# Side-chain replacements in a nanobody modelled against a Sphingopyxis DUF6894 protein

A helical tyrosine, set among hydrophobic side chains on an otherwise largely acidic surface, was the most distinctive residue of the site examined here. It belonged to the target, a DUF6894 domain-containing protein from an unclassified Sphingopyxis, and the sequence used may represent a single domain. The binder was a nanobody of 117 residues.

Target sequence: MGRYFFHTRDGHHEIDEVGVDLPDDAAAGLEAVRYGGSLLADDPHILRHDQLLRVECVDDTGRLLCTLLVTSVDANGNLATLAPGSE

Starting nanobody sequence: DVQLVESGGGVVQPGGSLRLSCVASGYTFSIRRMGWYRQAPGKEREKVAHINSNGNTEYADSAKGRFTISRDESKNTVYLQMNSLRPEDTAAYYCRALTPLYGEFYWGQGTLVTVSS

This is the structural model for those sequences.
């Protein structure tokens, strides 16, 4: 059982100062993926042009355990903006 | 399990105001995002607004300039102040909470808002 912190970057820095108790590092890694997926489902505009979603999982000693990076590319392989109705 | 209870819905004339409240309980961890969604009859559920734990807000175009979301962490409560209401704002309004532990599983039961002359 450990305490883990999930920081995000989606055009802003969102620092997790509270954290959550999880069984182990593997559970924390899975939670980073689950949380990142939920953020994207809730707001796909996170992947606006020149932006990506970054979720960092850090333990209570400050050690970085994992990073989730998500981006999208258009048919030409360029980063894409996913804004509704305005491209 | 996190429980979300909405209140503040009702019937109001066009141009009127309502303030919705959502109280969260049954959790021991940070709620990273809270928000309001709505569903009008025959339409898909759509986001109205959200507020992150750092205070950042996002609004749907239909809400921008008329609605204000705010959060009181000491009371585990999020508010939606709705001004200048229009008939097209008539819908069931749902509170939603997003956490690192359970993702999108936390929805309230909804509160009805009816805007009619």
């Amino acid at each position: 059982m450990g305490r883990y912190f999930f920081h995000t970057r989606d055009g802003h820095h969102e620092i997790d100062e509270v954290g959550v108790d999880l069984p182990d590092d593997a559970a924390a890694g899975l939670e980073a993926v689950r949380y990142g997926g939920s953020l994207l489902a809730d707001d796909p505009h996170i992947l606006r042009h020149d932006q990506l979603l970054r979720v960092e999982c850090v333990d209570d000693t400050g050690r970085l355990l994992c990073t989730l990076l998500v981006t999208s590319v258009d048919a030409n392989g360029n980063l894409a903006t996913l804004a509704p109705g305005s491209e | 399990d996190v429980q979300l209870v909405e209140s503040g819905g009702g019937v109001v004339q066009p141009g009127g105001s309502l303030r919705l409240s959502c109280v969260a309980s049954g959790y021991t961890f940070s709620i990273r995002r809270m928000g309001w969604y709505r569903q009008a009859p025959g339409k898909e559920r759509e986001k109205v607004a959200h507020i992150n734990s750092n205070g950042n807000t996002e609004y749907a175009d239909s809400a921008k300039g008329r609605f204000t979301i705010s959060r009181d962490e000491s009371k585990n409560t999020v508010y939606l102040q709705m001004n200048s209401l229009r008939p097209e704002d008539t819908a069931a309004y749902y509170c939603r909470a997003l956490t690192p532990l359970y993702g999108e599983f936390y929805w309230g039961q909804g509160t009805l808002v009816t805007v009619s002359s």

Residues were numbered sequentially along each chain, without an antibody numbering scheme, which made the tyrosine target Y35. All structures were predicted by computer, and all outcomes were calculated from their interfaces rather than measured. Each mutant was built from, and compared with, the best design so far, termed the reference. The first reference was the starting nanobody, whose position on the target could not be predicted with confidence.

## 1. R33V/E104I

The mutant R33V/E104I ranked worse than the reference. It exchanged a positive charge in CDR1 and a negative charge in CDR3 for branched hydrophobic side chains. Neither design was placed reliably, so the decline could not be traced to a contact.

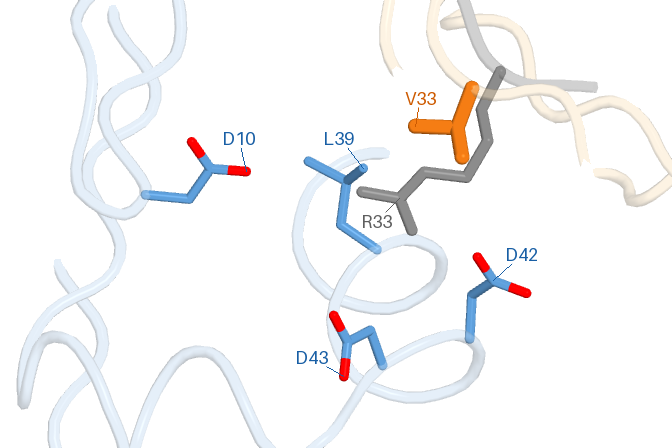
R33V near target D10, L39, D42 and D43, with the old side chain in gray, the new one in orange and target residues in blue. These views use one predicted model apiece and draw its polar contacts as dashes; a bond that most other predictions lack is treated as absent in the text.

## 2. N54W/L98K

Together, N54W and L98K were expected to reduce affinity. A bulky indole replaced a small amide in CDR2, while a hydrophobic CDR3 position became charged. The binding geometry remained uncertain and offered no explanation.

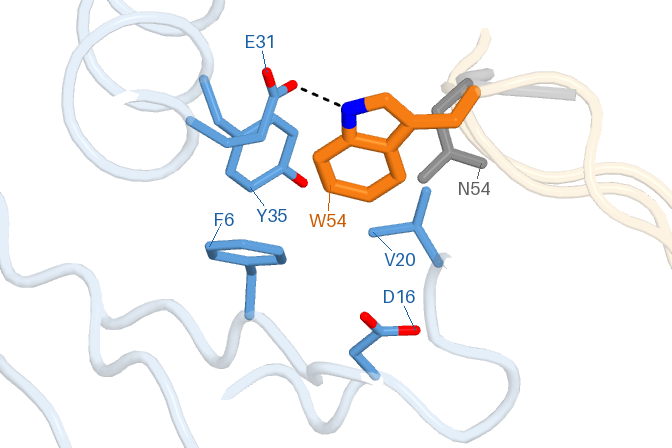
N54W with target F6, D16, V20, E31 and Y35, the old binder laid onto the new pose.

## 3. H50Y/N56I

The CDR2 pair H50Y/N56I left the ranking essentially unchanged and was not retained. With a larger aromatic ring at one position and a nonpolar side chain at the other, the nanobody still lacked a dependable orientation.

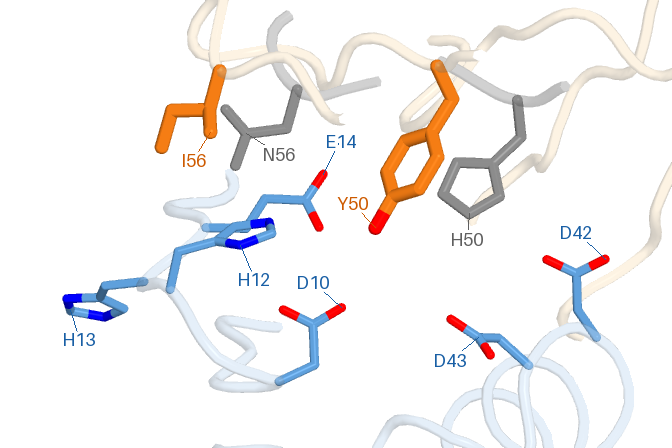
H50Y and N56I beside target D10, H12, H13, E14, D42 and D43.

## 4. N56L/L98G

With N56L/L98G, the design scored below the reference. CDR2 gained a hydrophobic side chain and CDR3 lost one. Glycine may have loosened the latter loop, but there was no trustworthy complex against which to check that idea.

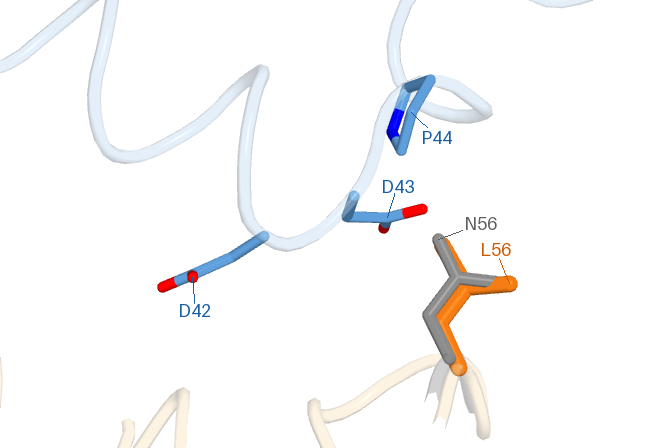
N56L near target D42, D43 and P44, with the old binder superposed on the new pose.

## 5. R32D/R96L

Combining R32D in CDR1 with R96L in CDR3 gave a worse ranking. No contacts could be assigned, although removing two arginines and adding a carboxylate plausibly made the nanobody less suited to an acidic target.

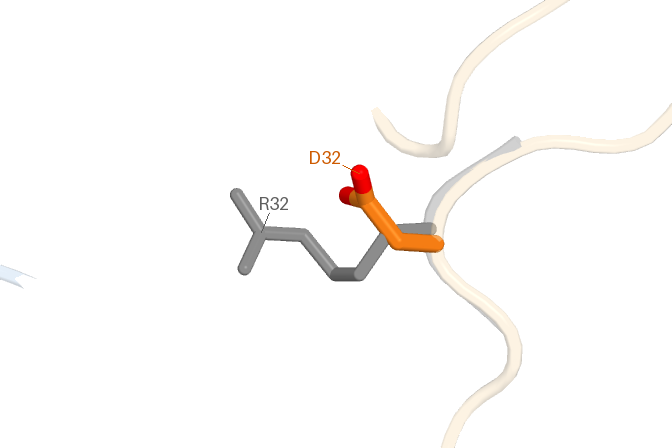
R32D with the old binder laid onto the new pose and no target residue close enough to draw.

## 6. R33S/R96F

R33S/R96F was predicted to reduce affinity. Arginines in CDR1 and CDR3 gave way to a small hydroxyl side chain and an aromatic ring. Lost positive charge was again a possible cause, though the complex was too uncertain to confirm it.

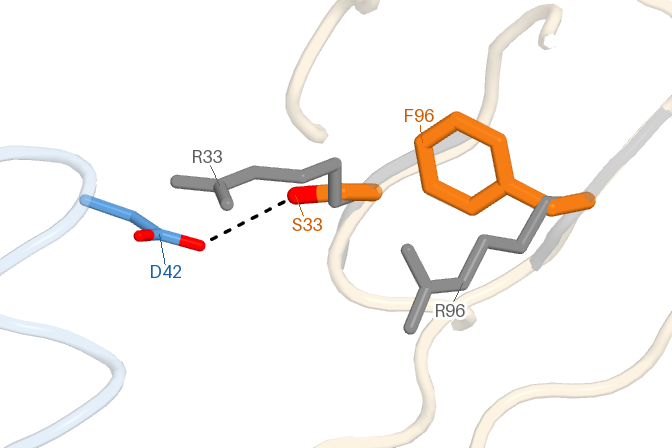
R33S and R96F with target D42, the old binder overlaid on the new pose.

## 7. R32L/E58M

The R32L/E58M mutant scored about level with the reference. Contacts could be described in this case: L32 in CDR1 rested against target Y35, and M58 in CDR2 grazed target D43. Leucine is a reasonable partner for an aromatic ring, but the pair brought no net advantage and was not carried forward.

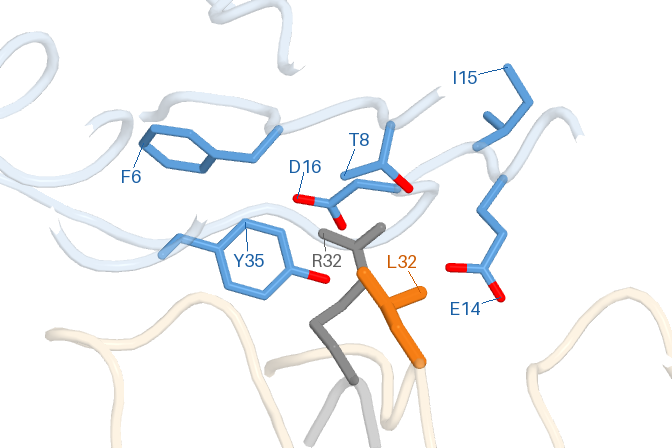
R32L among target F6, T8, E14, I15, D16 and Y35.

## 8. R33E

On its own, R33E ranked worse than the reference. This isolated a cost to CDR1 position 33, although neither model gave usable contacts. Since valine and serine there had also accompanied declines, the simplest inference was that the arginine itself was useful.

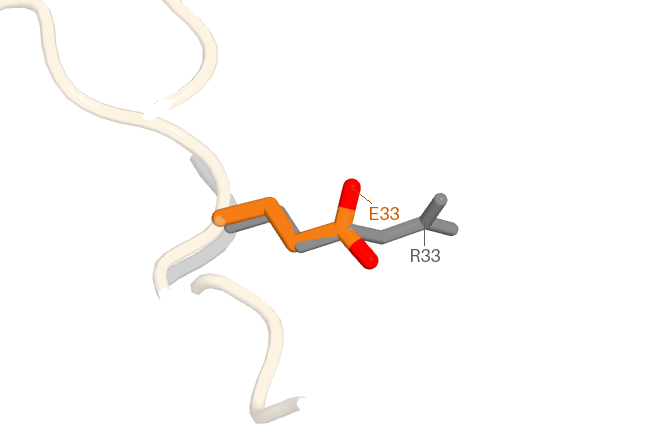
R33E after superposing the old binder on the new pose, with no target residue within drawing distance.

## 9. N52D/N54S

N52D/N54S was expected to enhance affinity and became the reference. The nanobody now adopted a credible orientation, with both D52 and S54 of CDR2 lying against target E14 in a loop.

The contacts did not fully explain the gain, because D52 brought a negative charge close to that glutamate, an arrangement that is normally unfavorable. The smaller serine may have let CDR2 settle against the loop, but neither replacement was tested alone.

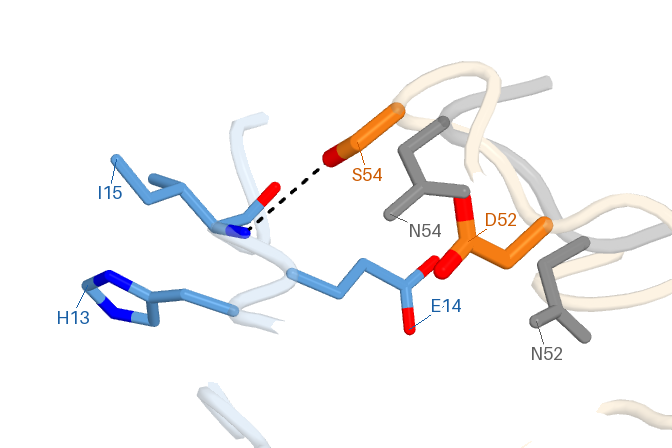
N52D and N54S alongside target H13, E14 and I15.

## 10. R32E

The charge reversal R32E scored far below the reference. In CDR1, R32 had formed salt bridges with target E14 and D16, hydrogen-bonded to the backbone of target F6, and lain against target D16 and Y35. With glutamate, the complex was no longer predicted reliably. A carboxylate cannot donate that hydrogen bond and was probably repelled by the acids that had paired with arginine.

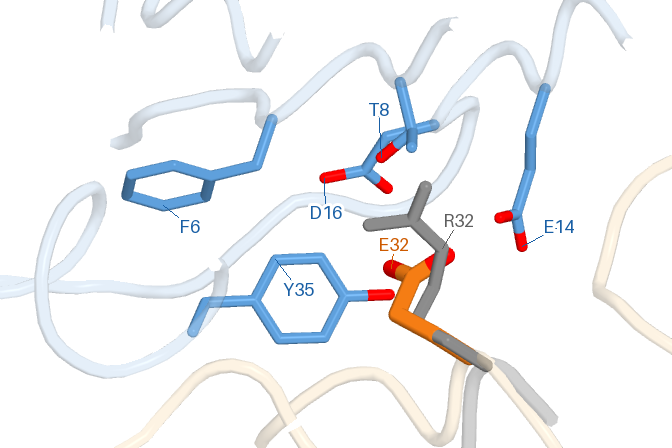
R32E with target F6, T8, E14, D16 and Y35.

## 11. R33L/L101I

For R33L/L101I, the ranking was far worse. The reference had used R33 to form salt bridges with target D10 and D42, whereas L101 in CDR3 only brushed target L22 and E31. The mutant had no well-defined placement. Loss of the arginine linking a target loop to the helix seemed the likelier cause, although a contribution from isoleucine could not be excluded.

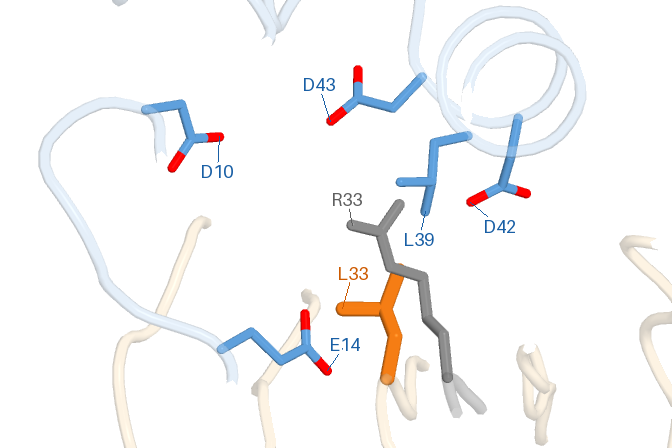
R33L near target D10, E14, L39, D42 and D43.

## 12. R33Q/F105M

R33Q/F105M was expected to reduce affinity greatly. Glutamine is polar but lacks the charge with which R33 had engaged target D10 and D42. In CDR3, methionine replaced a ring that had rested on target S38 and D42. The orientation again became uncertain, and either loss could have contributed.

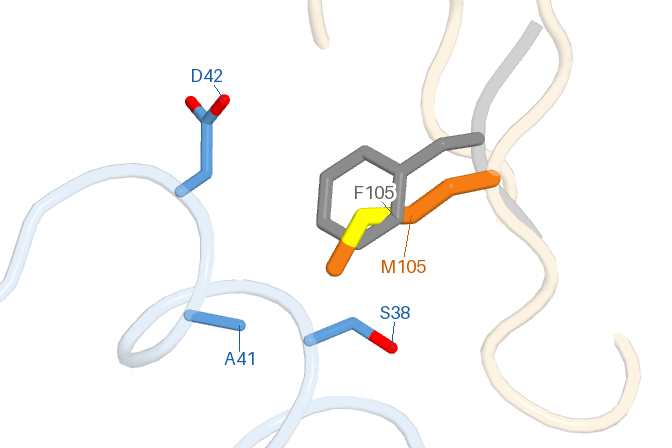
F105M beside target S38, A41 and D42.

## 13. R96K

The conservative replacement R96K ranked better and was carried forward. At this position near the base of CDR3, arginine and lysine both formed a salt bridge with target D42, so the contacts did not account for the difference. The more compact charged group may have fitted more easily at an aspartate also engaged by nanobody R33.

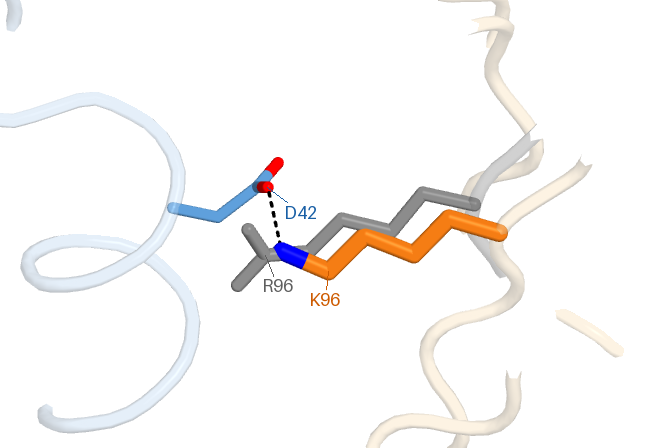
R96K and target D42.

## 14. L98F/Y102M

Introducing L98F/Y102M into CDR3 made no appreciable difference to the ranking, and the reference stood. L98 had contacted target Y35 and L39, whereas F98 lay against target L39 and D42. Position 102 kept its backbone hydrogen bond to target E31.

Elsewhere, nanobody R33 gained packing against target L39, as did nanobody Y37 against target D42. However, nanobody G103 lost its backbone hydrogen bond to target S38, and nanobody F105 left target S38 and D42. The gains and losses along the helix appeared to cancel.

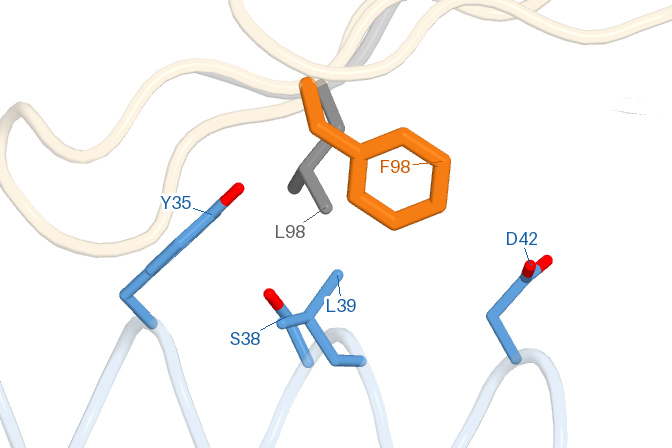
L98F among target Y35, S38, L39 and D42.

## 15. P100L/E104G

The CDR3 mutant P100L/E104G scored above the reference and took its place. Proline had touched only target Y35, while leucine also reached target F6 and V20 on the strands. Position 104 made no persistent contact before or after, and nanobody Y102 and G103 lost their backbone hydrogen bonds to target E31.

Fuller coverage of the hydrophobic patch plausibly outweighed those losses. Removing a negative charge or freeing the loop through E104G could also have helped, so the gain belonged to the pair.

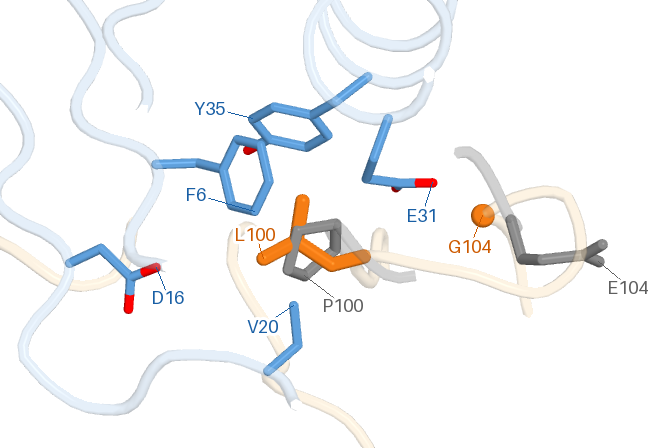
P100L and E104G with target F6, D16, V20, E31 and Y35.

## 16. F29I/Y102G

F29I/Y102G was predicted to enhance affinity, and both replacements were kept. In CDR1, F29 had made no lasting contact, whereas I29 lightly touched target R3, V18 and G19. In CDR3, glycine gave up the marginal contact between Y102 and target R34. Such small differences explained little, and a change in how the loops were seated remained a conjecture.

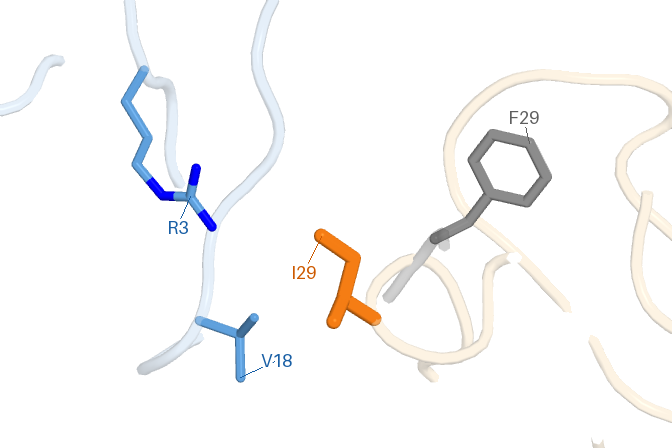
F29I near target R3 and V18.

## 17. M34I/F105S

The design carrying M34I/F105S ranked on a par with the reference and was not adopted. CDR1 position 34 had no stable target contact with either side chain. Serine lost the packing that F105 had made against target S38 and A41, suggesting that the ring was dispensable here, unless M34I compensated for it.

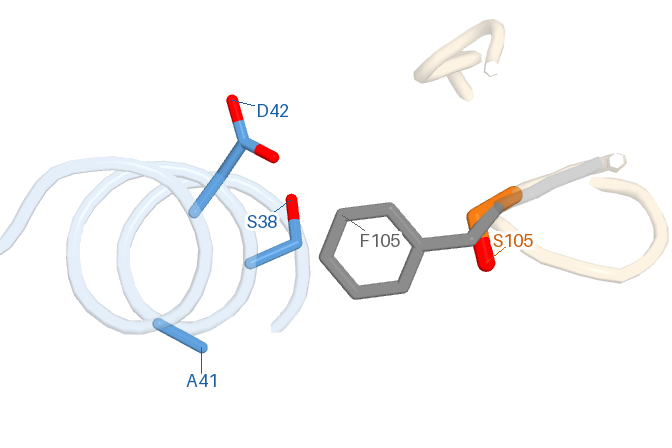
F105S alongside target S38, A41 and D42.

## 18. R32W/L101Y

With R32W/L101Y, the nanobody scored far below the reference. R32 had provided a salt bridge to target D16, a hydrogen bond to the backbone of target G19, and packing against target D16 and Y35. Tryptophan held no consistent contact. Y101 retained the backbone hydrogen bond to target E31 and the contact with target V20, but lost the leucine's packing against target L22 and E31.

Nanobody R33 gained a salt bridge to target E14 and packing against target L39, and nanobody S53 settled against target E14. These additions evidently fell short of what had been lost.

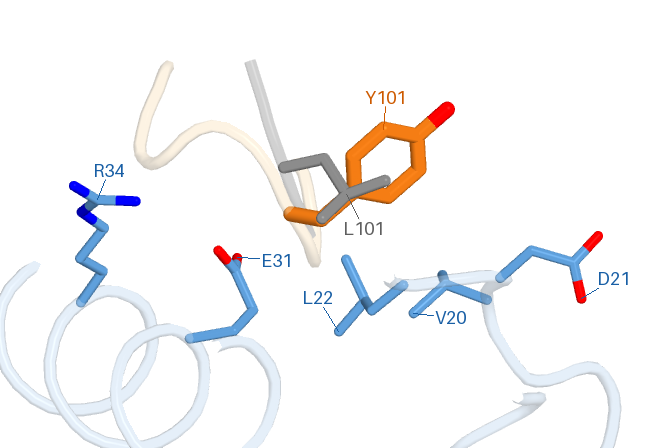
L101Y with target V20, D21, L22, E31 and R34.

## 19. L101Y

Alone, L101Y ranked worse than the reference. The backbone hydrogen bond to target E31 survived, but tyrosine lay only against target L22, where leucine had also covered target V20 and E31. The longer, flat side chain probably fitted this patch less well. The decline came even though nanobody R32 gained a salt bridge to target E14 and a hydrogen bond to the backbone of target F6. The larger drop with R32W/L101Y implied that R32W carried a cost of its own.

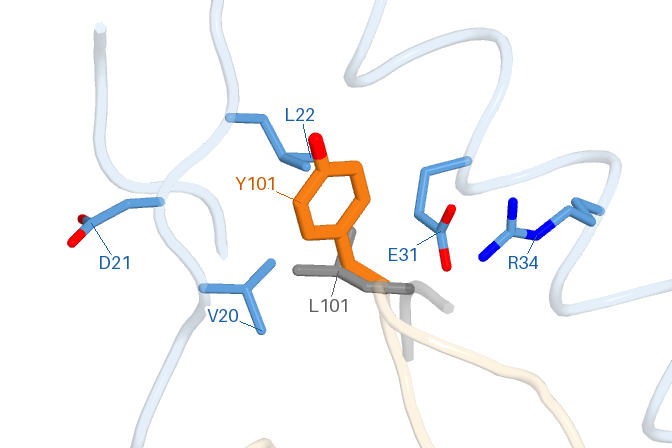
L101Y beside target V20, D21, L22, E31 and R34.

## The resulting design and the preferences of the site

The best design overall was mutant 16, carrying F29I/N52D/N54S/R96K/P100L/Y102G/E104G. It ranked far better than the starting nanobody, and its interface was predicted with confidence.

Final nanobody sequence: DVQLVESGGGVVQPGGSLRLSCVASGYTISIRRMGWYRQAPGKEREKVAHIDSSGNTEYADSAKGRFTISRDESKNTVYLQMNSLRPEDTAAYYCKALTLLGGGFYWGQGTLVTVSS

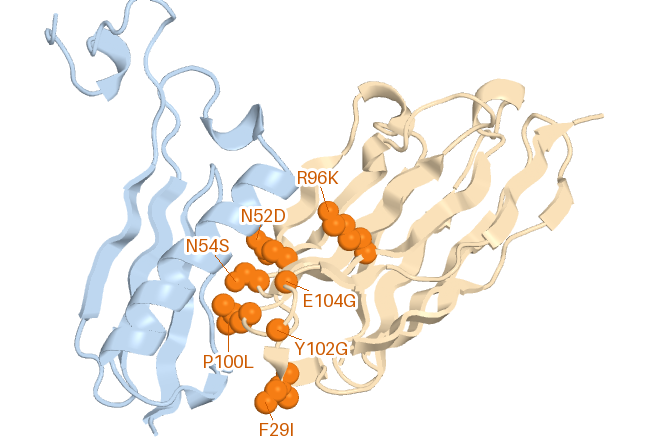
The whole final complex, with the target in pale blue, the binder in pale orange and the side chains that differ from the start as orange spheres.

The predictions favored positive side chains facing the target's acids. Nanobody R32 paired with target D16, and R33 with target D10 and D42. Target D42 also received salt bridges from nanobody K96 and framework K47, and a hydrogen bond from framework Y37. Lysine was preferred to arginine at position 96.

In CDR3, the models favored aliphatic side chains over the hydrophobic patch: L100 against target F6, V20 and Y35, and L101 against target V20, L22 and E31. L98 covered target L39, while the backbones of nanobody T99 and L101 hydrogen-bonded to target R34 and E31, respectively. In CDR2, small polar residues suited the target loop, with D52, S53 and S54 around target E14, and N56 joining E58 at target H12. Aromatic rings at nanobody positions 29, 102 and 105 appeared unnecessary, though that evidence came from paired replacements.

The predictions argued against acidic residues at nanobody positions 32 and 33, tryptophan at 32 and tyrosine at 101. Leucine at 32 was tolerated in an early double mutant, but every mutant lacking R33 ranked worse. Overall, they favored a binder that kept both CDR1 arginines, offered lysine at 96, and presented leucines at 100 and 101.